Client: The site on my target, DNA repair protein RadC from Lentisphaera, is largely helical, with greasy side chains set among acids and a lysine. How can an antibody Fv cover the hydrophobic patches while giving those charges partners?

The target sequence is: MIEFETLNVEQGVRYTNDNLDLYKTILVSFYEDYKDAFIKLTQLSNNDLESCHILAHSLKGTTAIIGSEQLPPLFYAIETAAKENSTELATCIEAVKEPFSAMINELKAKGFSE

The starting design is: VH: QVQLQQSGAELVKPGASVKLSCKASGYDFFSPRFYWVKQRPGQGLEWIGEIHPLFEETNFNEKFKSKATLTVDKSSSTAYMQLSSLTSEDSAVYYCTRGYILEYWGQGTLVTVSA VL: DIQMTQSPASLSVSVGETVTITCRASENIKDFLAWYQQKQGKSPQLLVYAASSLLDGVPSRFSGSGSGTQYSLKINSLQSEDFGSYYCQHKSSKSLTFGGGTKLEIK

Computed backbone of the complex, before any changes:
């Protein structure tokens, strides 16, 4: 019934105790809490590396739980680069831009922006 | 398991300010925001506002925009609410709450404004 | 902003009775409605989310129903521990709104 291009819904529902209503509630909360996360991640990477690390860690976990297959390894790379103050951090952040935007846009298009 | 520990009761004079704290332990990947709720004796629940601890963005019930200031200490996962220019109308229990379905609630902080 | 109108404001009932509390939203809230119980001197506790989903550990005598703008919480065969106040709640991207509450008192 509910299908996404950017999310494995069966896996996301499994992670949320096989409860579709809970999963849908989580998707709405995710959108509200993280819709602007790419912009914030970029800002933090320049101004507050510890917070950048914490946000990347949060996004790795939350995108995995809602069923993204593509995003968790990208956020893991950002998390690691931020923790180590790596010169690769900006490249890692740029790599997540399009897949994250695609997921956020799909959430909005399917009615999870409220 | 997420737990929210709020600061102790406050007895304050009219016109003063008070700063309440809410410390989160355990991590909730789904919804990081801290929400603040007011309850006067024998009355209902009123949303005051919310703060995103990593973005430090706030959103307020318009009624409380000039009364409440929300801040956060990211390193200790502690949210703060300062209430200014206190009157007897501010005497209440103040709750913090979190979660994607707002399932986690602090124990509440009683503020009594007394001349 | 979305307004939540909850009724009745209070109810005096006996153990074993069945109770229905209603919540009307000023616009379609798409089942994003929660019900809370608050016992005197305690923090609110979530009972129902997404209009009809019971939180784990909540007794099955509680049930939520409704859609669109009209929602209900039903308590079958009321127990002594069920007395207290009940609130509906809706969260949107811009606001968090509680109903006015229903105080459930022993008759």
């Amino acid at each position: 019934m509910i299908e996404f291009e950017t999310l494995n819904v069966e896996q996301g529902v499994r992670y949320t105790n096989d409860n579709l209503d809970l999963y849908k509630t989580i998707l709405v909360s995710f959108y509200e809490d993280y819709k602007d996360a790419f912009i914030k991640l970029t800002q933090l990477s320049n101004n507050d590396l510890e917070s950048c690390h914490i946000l990347a860690h949060s996004l790795k976990g939350t995108t995995a739980i809602i069923g993204s297959e593509q995003l968790p390894p990208l956020f893991y790379a950002i998390e690691t680069a931020a923790k180590e103050n790596s010169t690769e951090l900006a490249t890692c952040i740029e790599a997540v831009k399009e897949p994250f935007s695609a997921m956020i846009n799909e959430l909005k298009a399917k009615g999870f922006s409220e | 398991q997420v737990q929210l520990q709020q600061s102790g009761a406050e007895l304050v004079k009219p016109g003063a300010s008070v700063k309440l704290s809410c410390k989160a332990s355990g991590y909730d990947f789904f919804s990081p925001r801290f929400y603040w709720v007011k309850q006067r004796p024998g009355q209902g629940l009123e949303w005051i506002g919310e703060i995103h601890p990593l973005f430090e963005e706030t959103n307020f019930n318009e009624k409380f925009k000039s009364k409440a200031t929300l801040t956060v200490d990211k390193s200790s996962s502690t949210a703060y609410m300062q209430l200014s220019s206190l009157t007897s109308e501010d005497s209440a229990v103040y709750y913090c709450t979190r979660g994607y379905i707002l399932e986690y609630w602090g124990q509440g902080t009683l503020v009594t404004v007394s001349a | 902003d979305i307004q939540m109108t909850q009724s009745p404001a209070s109810l005096s009932v006996s153990v074993g009775e069945t109770v229905t509390i209603t919540c009307r939203a000023s616009e379609n809230i798409k089942d994003f409605l929660a019900w809370y119980q608050q016992k005197q001197g305690k923090s609110p506790q979530l009972l129902v989310y997404a209009a009809s989903s019971l939180l784990d550990g909540v007794p099955s005598r509680f049930s939520g129903s409704g859609s669109g703008t009209q929602y209900s919480l039903k308590i079958n065969s009321l127990q002594s521990e069920d007395f207290g106040s009940y609130y509906c709640q809706h969260k949107s991207s811009k606001s968090l709104t509680f109903g006015g509450g229903t105080k459930l008192e022993i008759k």

Consultant: Every structure and binding outcome here is a computational estimate, with nothing measured. Numbering runs sequentially along each chain, and binder residues are marked VH or VL.

At the start, VH F29, F30, L54 and F55 cover a surface that includes target L55, T62 and I65. Salt bridges include VH R33 to target D33 and VH E57 to target K40. Each step is compared with the parent, the best design so far.

Client: Is VH Y100R a stronger binder, a weaker binder or no change?

Consultant: A stronger binder, as predicted. In CDR-H3, the tyrosine lies against target L22, I26 and S29. Arginine keeps only the I26 packing and the backbone hydrogen bond to S29. A positive charge may suit this acidic neighbourhood, but no new salt bridge appears, and the contacts leave the gain unexplained. The mutation is carried forward.

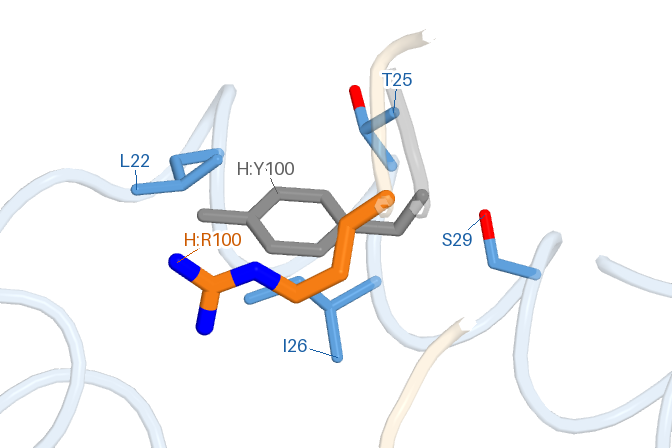
VH Y100R, with the old side chain gray, the new one orange, and target L22, T25, I26 and S29 blue. In every panel, a dashed line is a polar contact in that particular model; only those that persist from model to model count as bonds in the text.

Client: Does VH S31K gain or lose affinity?

Consultant: It loses a great deal of predicted affinity. This CDR-H1 serine only grazes target D33. Lysine beside an acid looks attractive on paper, but the variant cannot be placed reliably on the target, so there are no contacts to explain the loss. The parent stays.

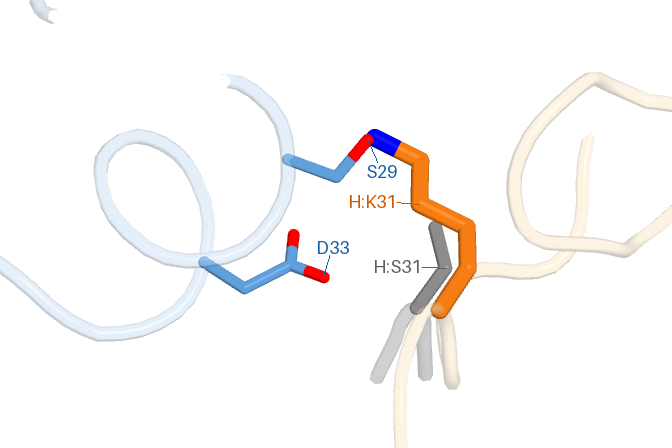
VH S31K beside target S29 and D33.

Client: Does VH P53A reduce the hold on the target?

Consultant: No, the modelled hold becomes firmer. Neither proline nor alanine makes a lasting target contact from this CDR-H2 position. Removing proline's ring frees the backbone, which may help neighbouring residues settle, though that is an inference. Alanine joins the parent.

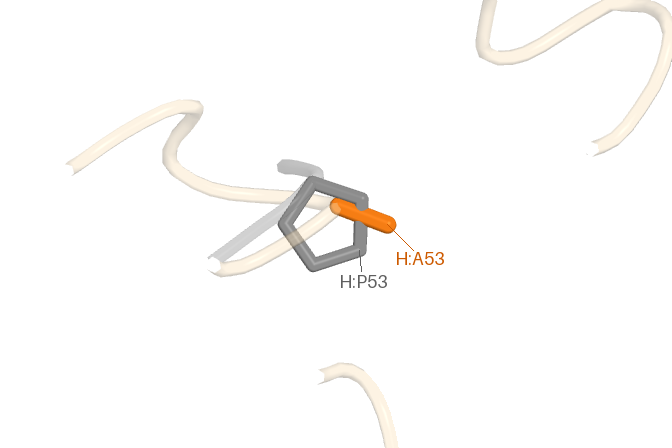
VH P53A, with no target residue near enough to draw.

Client: Do VH E57W and VL S53R together help or hurt?

Consultant: They hurt predicted binding badly. In the parent, VH E57 in CDR-H2 pairs with target K40, and VL S53 in CDR-L2 hydrogen-bonds to target D21. Tryptophan cannot form that salt bridge, and arginine is much longer than serine. With no trustworthy model of the new complex, neither mutation can be singled out. Both are dropped.

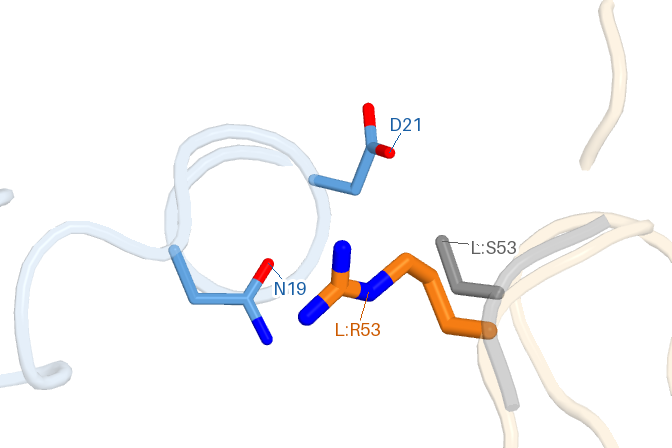
VL S53R near target N19 and D21.

Client: What is the expected effect of VH F30L and L54I with VL F32Y and S92H?

Consultant: They are expected to enhance binding. In CDR-H1, VH L30 keeps phenylalanine's contacts with target I26, T62 and I65. In CDR-H2, VH I54 settles against target L55, where leucine only brushes the surface. In CDR-L3, VL H92 turns serine's faint contact with target E114 into packing.

Against that, VL Y32 in CDR-L1 touches target V28 more lightly than phenylalanine, and VH I101 leaves target T25. The closer packing may outweigh these losses, but the credit belongs to the group. All four are kept.

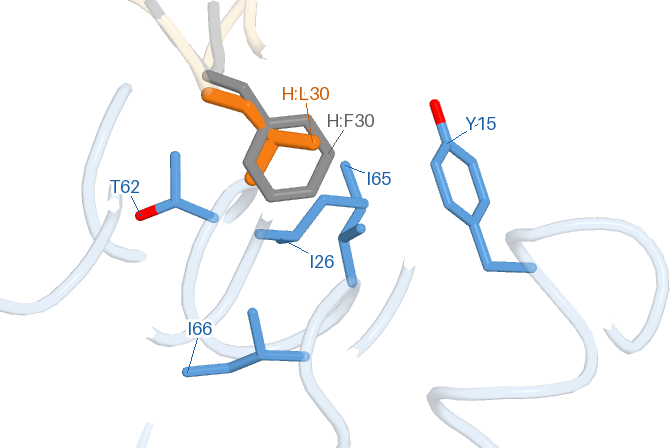
VH F30L among target Y15, I26, T62, I65 and I66.

Client: Is binding better after VL S93G, or not?

Consultant: Not better; the prediction is about unchanged. The CDR-L3 serine skims target E32, whereas glycine hydrogen-bonds to it through the backbone, and VH F29 picks up target I65. Glycine's added flexibility may offset those gains. The parent keeps serine.

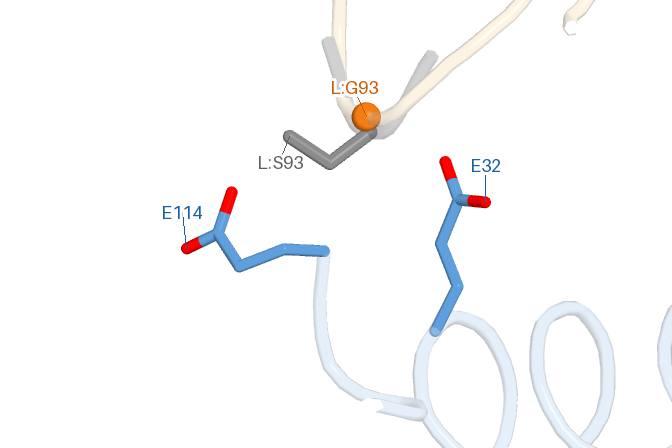
VL S93G near target E32 and E114.

Client: Where does VH I101L fall: stronger, weaker or no change?

Consultant: No real change in computed binding. Isoleucine in CDR-H3 rests on target L22, and leucine reaches T25 as well. Meanwhile, VH F29 trades target H57 for I65. Either hydrophobic shape seems acceptable here, and isoleucine stays.

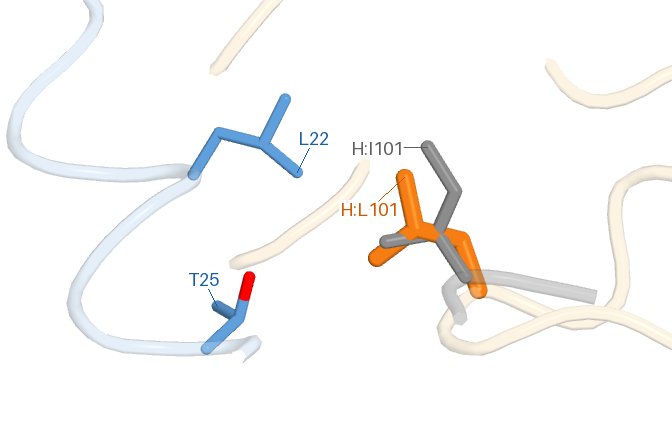
VH I101L beside target L22 and T25.

Client: Does the reversal VL H92S lose or gain affinity?

Consultant: Neither, by prediction. Histidine's packing against target E114 gives way to a glancing serine contact with E32. VH I101 regains target T25, while VH F29 loses G61. This suggests that histidine is not essential to the earlier four-mutation gain, though it remains in the parent.

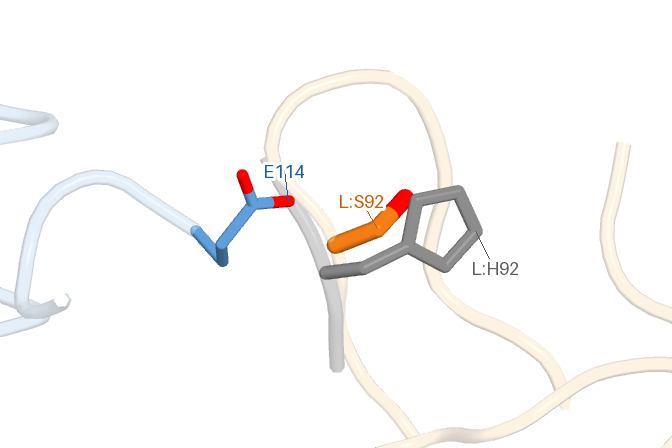
VL H92S beside target E114.

Client: Do VH L30F and R100Y together loosen the hold?

Consultant: No, the predicted hold becomes firmer. Both restore starting residues. VH F30 keeps target T62 and I65 and exchanges I26 for G61. VH Y100 packs against target S29 as well as I26, and VL D56 gains a hydrogen bond to target N17.

Broad rings may suit these helix faces, especially where glycine leaves room. Yet arginine is favored over tyrosine in the starting design, so either that preference depends on the surroundings or phenylalanine supplies this gain. The pair is carried forward.

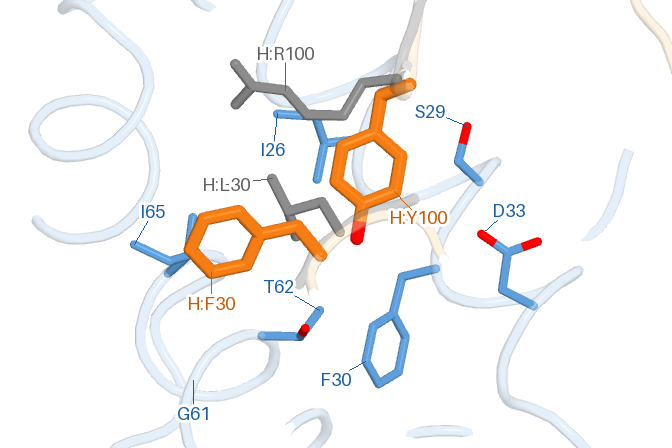
VH L30F and R100Y with target residues including I26, S29, G61, T62 and I65.

Client: Do VH I54L and E57D with VL Y32F and H92S help or hurt?

Consultant: They hurt, with a large predicted loss. Aspartate keeps the charge of VH E57 but is one carbon shorter, and the salt bridge to target K40 disappears. VL S92 loses histidine's packing and hydrogen bond to the backbone of target E114. VH L54 keeps target L55 and swaps target I54 for Y34, while VL F32 still covers target V28.

Elsewhere, VH K74 comes off target I54 and VL D56 off target N17. Insufficient reach to K40 is a plausible cause, but it is not isolated. None of these mutations is kept.

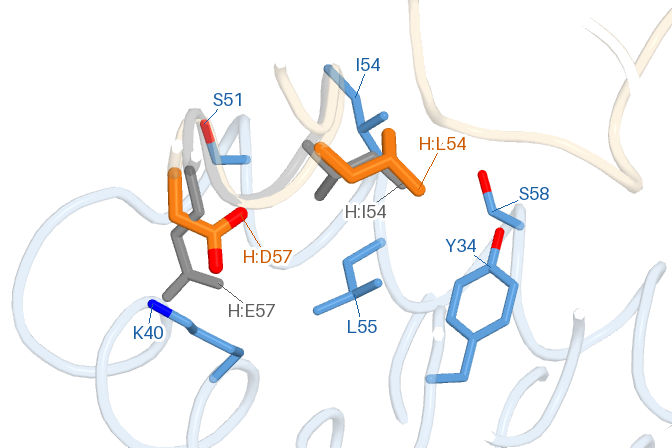
VH I54L and E57D with target Y34, K40, S51, I54, L55 and S58.

Client: What should I expect from VH P32W with VL S93H?

Consultant: They are expected to diminish binding sharply. The CDR-H1 proline sits against target D33 and Y34. Tryptophan instead hydrogen-bonds to Y34 and S58 and leans on S58. VL H93 turns a faint contact with target E32 into a hydrogen bond, and VH F30 gains target I26.

However, VH H52 loses its bond to the target D33 backbone, VH F55 leaves target A37, and VH I101 leaves target L22. The added bulk may win local contacts by shifting the wider interface. The parent stands.

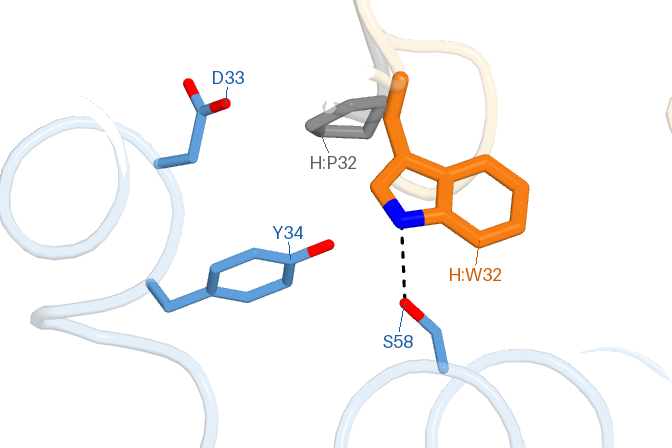
VH P32W beside target D33, Y34 and S58.

Client: Is binding better after VH H52N?

Consultant: No, it is predicted to be far worse. The CDR-H2 histidine hydrogen-bonds to the backbone of target D33, which asparagine hardly reaches. VH S31 gains a bond to D33 and VH I54 meets target Y34, but VH F30 loses target T62 and I65, and VH E57 loses target K40. Histidine may therefore help position both loops, and it is retained.

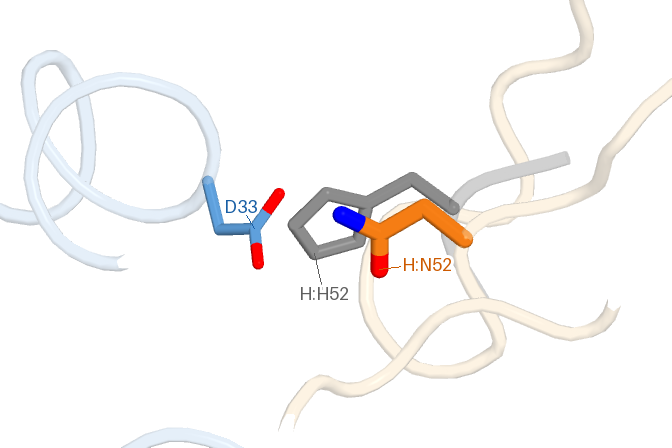
VH H52N beside target D33.

Client: How would you sort VL K94R: stronger, weaker or no change?

Consultant: Essentially no change in the prediction. The CDR-L3 lysine makes only passing contact with target E32. Arginine lies near target K35, a like charge, with no evident benefit or penalty. Lysine stays.

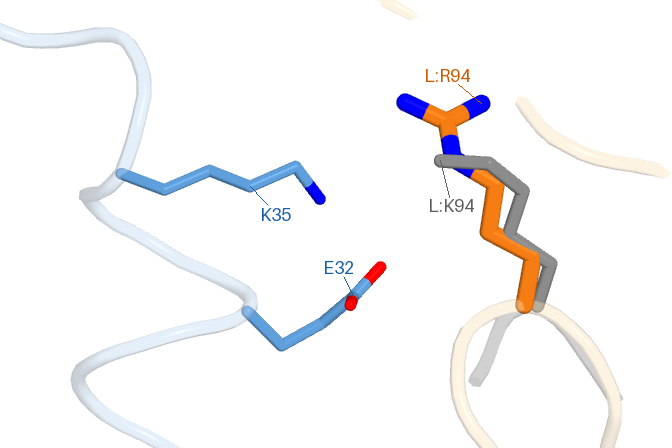
VL K94R near target E32 and K35.

Client: Does combining VH H52N and I54L with VL Y32F and H92S gain or lose affinity?

Consultant: It loses predicted affinity. Here VH N52 does keep the bond to the target D33 backbone. VH L54 exchanges target I54 for Y34, VL F32 only brushes target T25 and V28, and VL S92 gives up target E114. VH R33 gains a salt bridge to target E32, and VH F55 adds target Y34 and D36, but VH K74 leaves target I54 and VH E57 again loses target K40.

The loss is milder than with H52N alone, so the surrounding residues appear to affect its cost. The parent is unchanged.

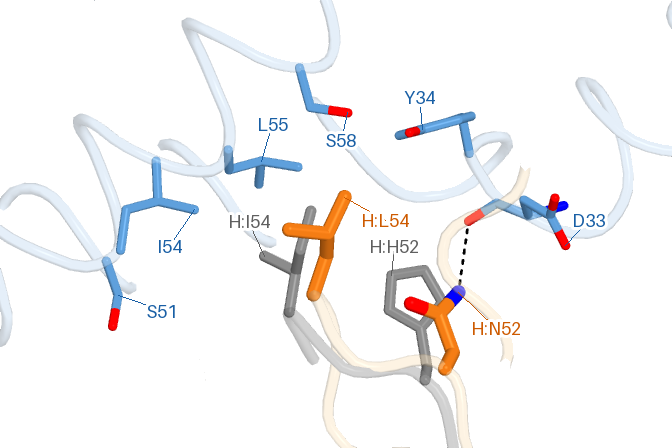
VH I54L and H52N with target D33, Y34, S51, I54, L55 and S58.

Client: Does VL K30R reduce the hold?

Consultant: No, the modelled hold is about the same. The CDR-L1 lysine forms a salt bridge with target E114, whereas arginine just grazes G111 and E114. VH S31 gains a hydrogen bond to target D33, and VH F30 loses target T62. This bridge to the end of the target chain seems dispensable, but the parent keeps lysine.

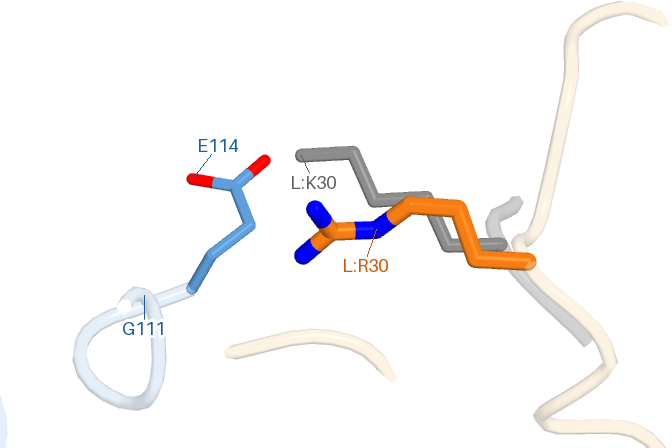
VL K30R near target G111 and E114.

Client: Which design comes out best overall?

Consultant: The current parent, which is predicted to bind far better than the start, with a confidently modelled interface. Its net mutations are VH P53A and L54I and VL F32Y and S92H.

Its sequence is: VH: QVQLQQSGAELVKPGASVKLSCKASGYDFFSPRFYWVKQRPGQGLEWIGEIHAIFEETNFNEKFKSKATLTVDKSSSTAYMQLSSLTSEDSAVYYCTRGYILEYWGQGTLVTVSA VL: DIQMTQSPASLSVSVGETVTITCRASENIKDYLAWYQQKQGKSPQLLVYAASSLLDGVPSRFSGSGSGTQYSLKINSLQSEDFGSYYCQHKHSKSLTFGGGTKLEIK

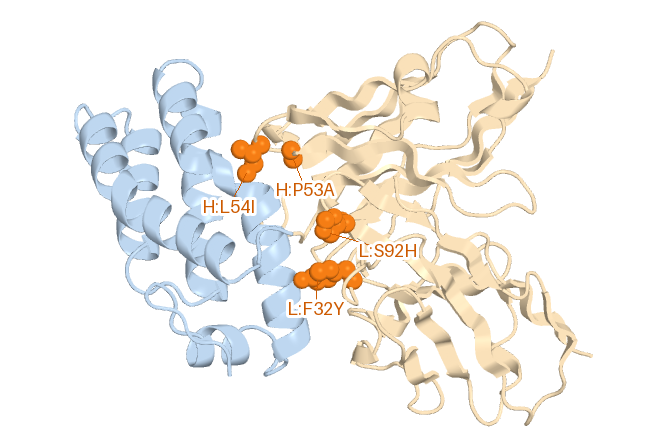
The final complex, with the target pale blue, the binder pale orange and side chains that differ from the start as orange spheres.

Client: So what does this target want from a binder?

Consultant: The predictions favor hydrophobic cover on the helices: aromatic VH F29 and F30 around target G61, VH I54 and F55 on target L55, and VH Y100 on target I26 and S29, although arginine can also serve there. Target L22 accepts isoleucine or leucine at VH 101, and alanine is preferred to proline at VH 53.

Among polar contacts, they favor histidine at VH 52 for the target D33 backbone and glutamate at VH 57 for target K40; every variant that loses that bridge fares worse. The best design also pairs VH R33 with target D33, while VL Y49, S53 and D56 hydrogen-bond to target N19, D21 and N17.

Modest swaps at VL 30 and 92 to 94 make little predicted difference alone. The predictions argue against lysine at VH 31, asparagine at VH 52, and the combinations that replace VH E57 or put tryptophan at VH 32, where new hydrogen bonds come at the expense of established contacts.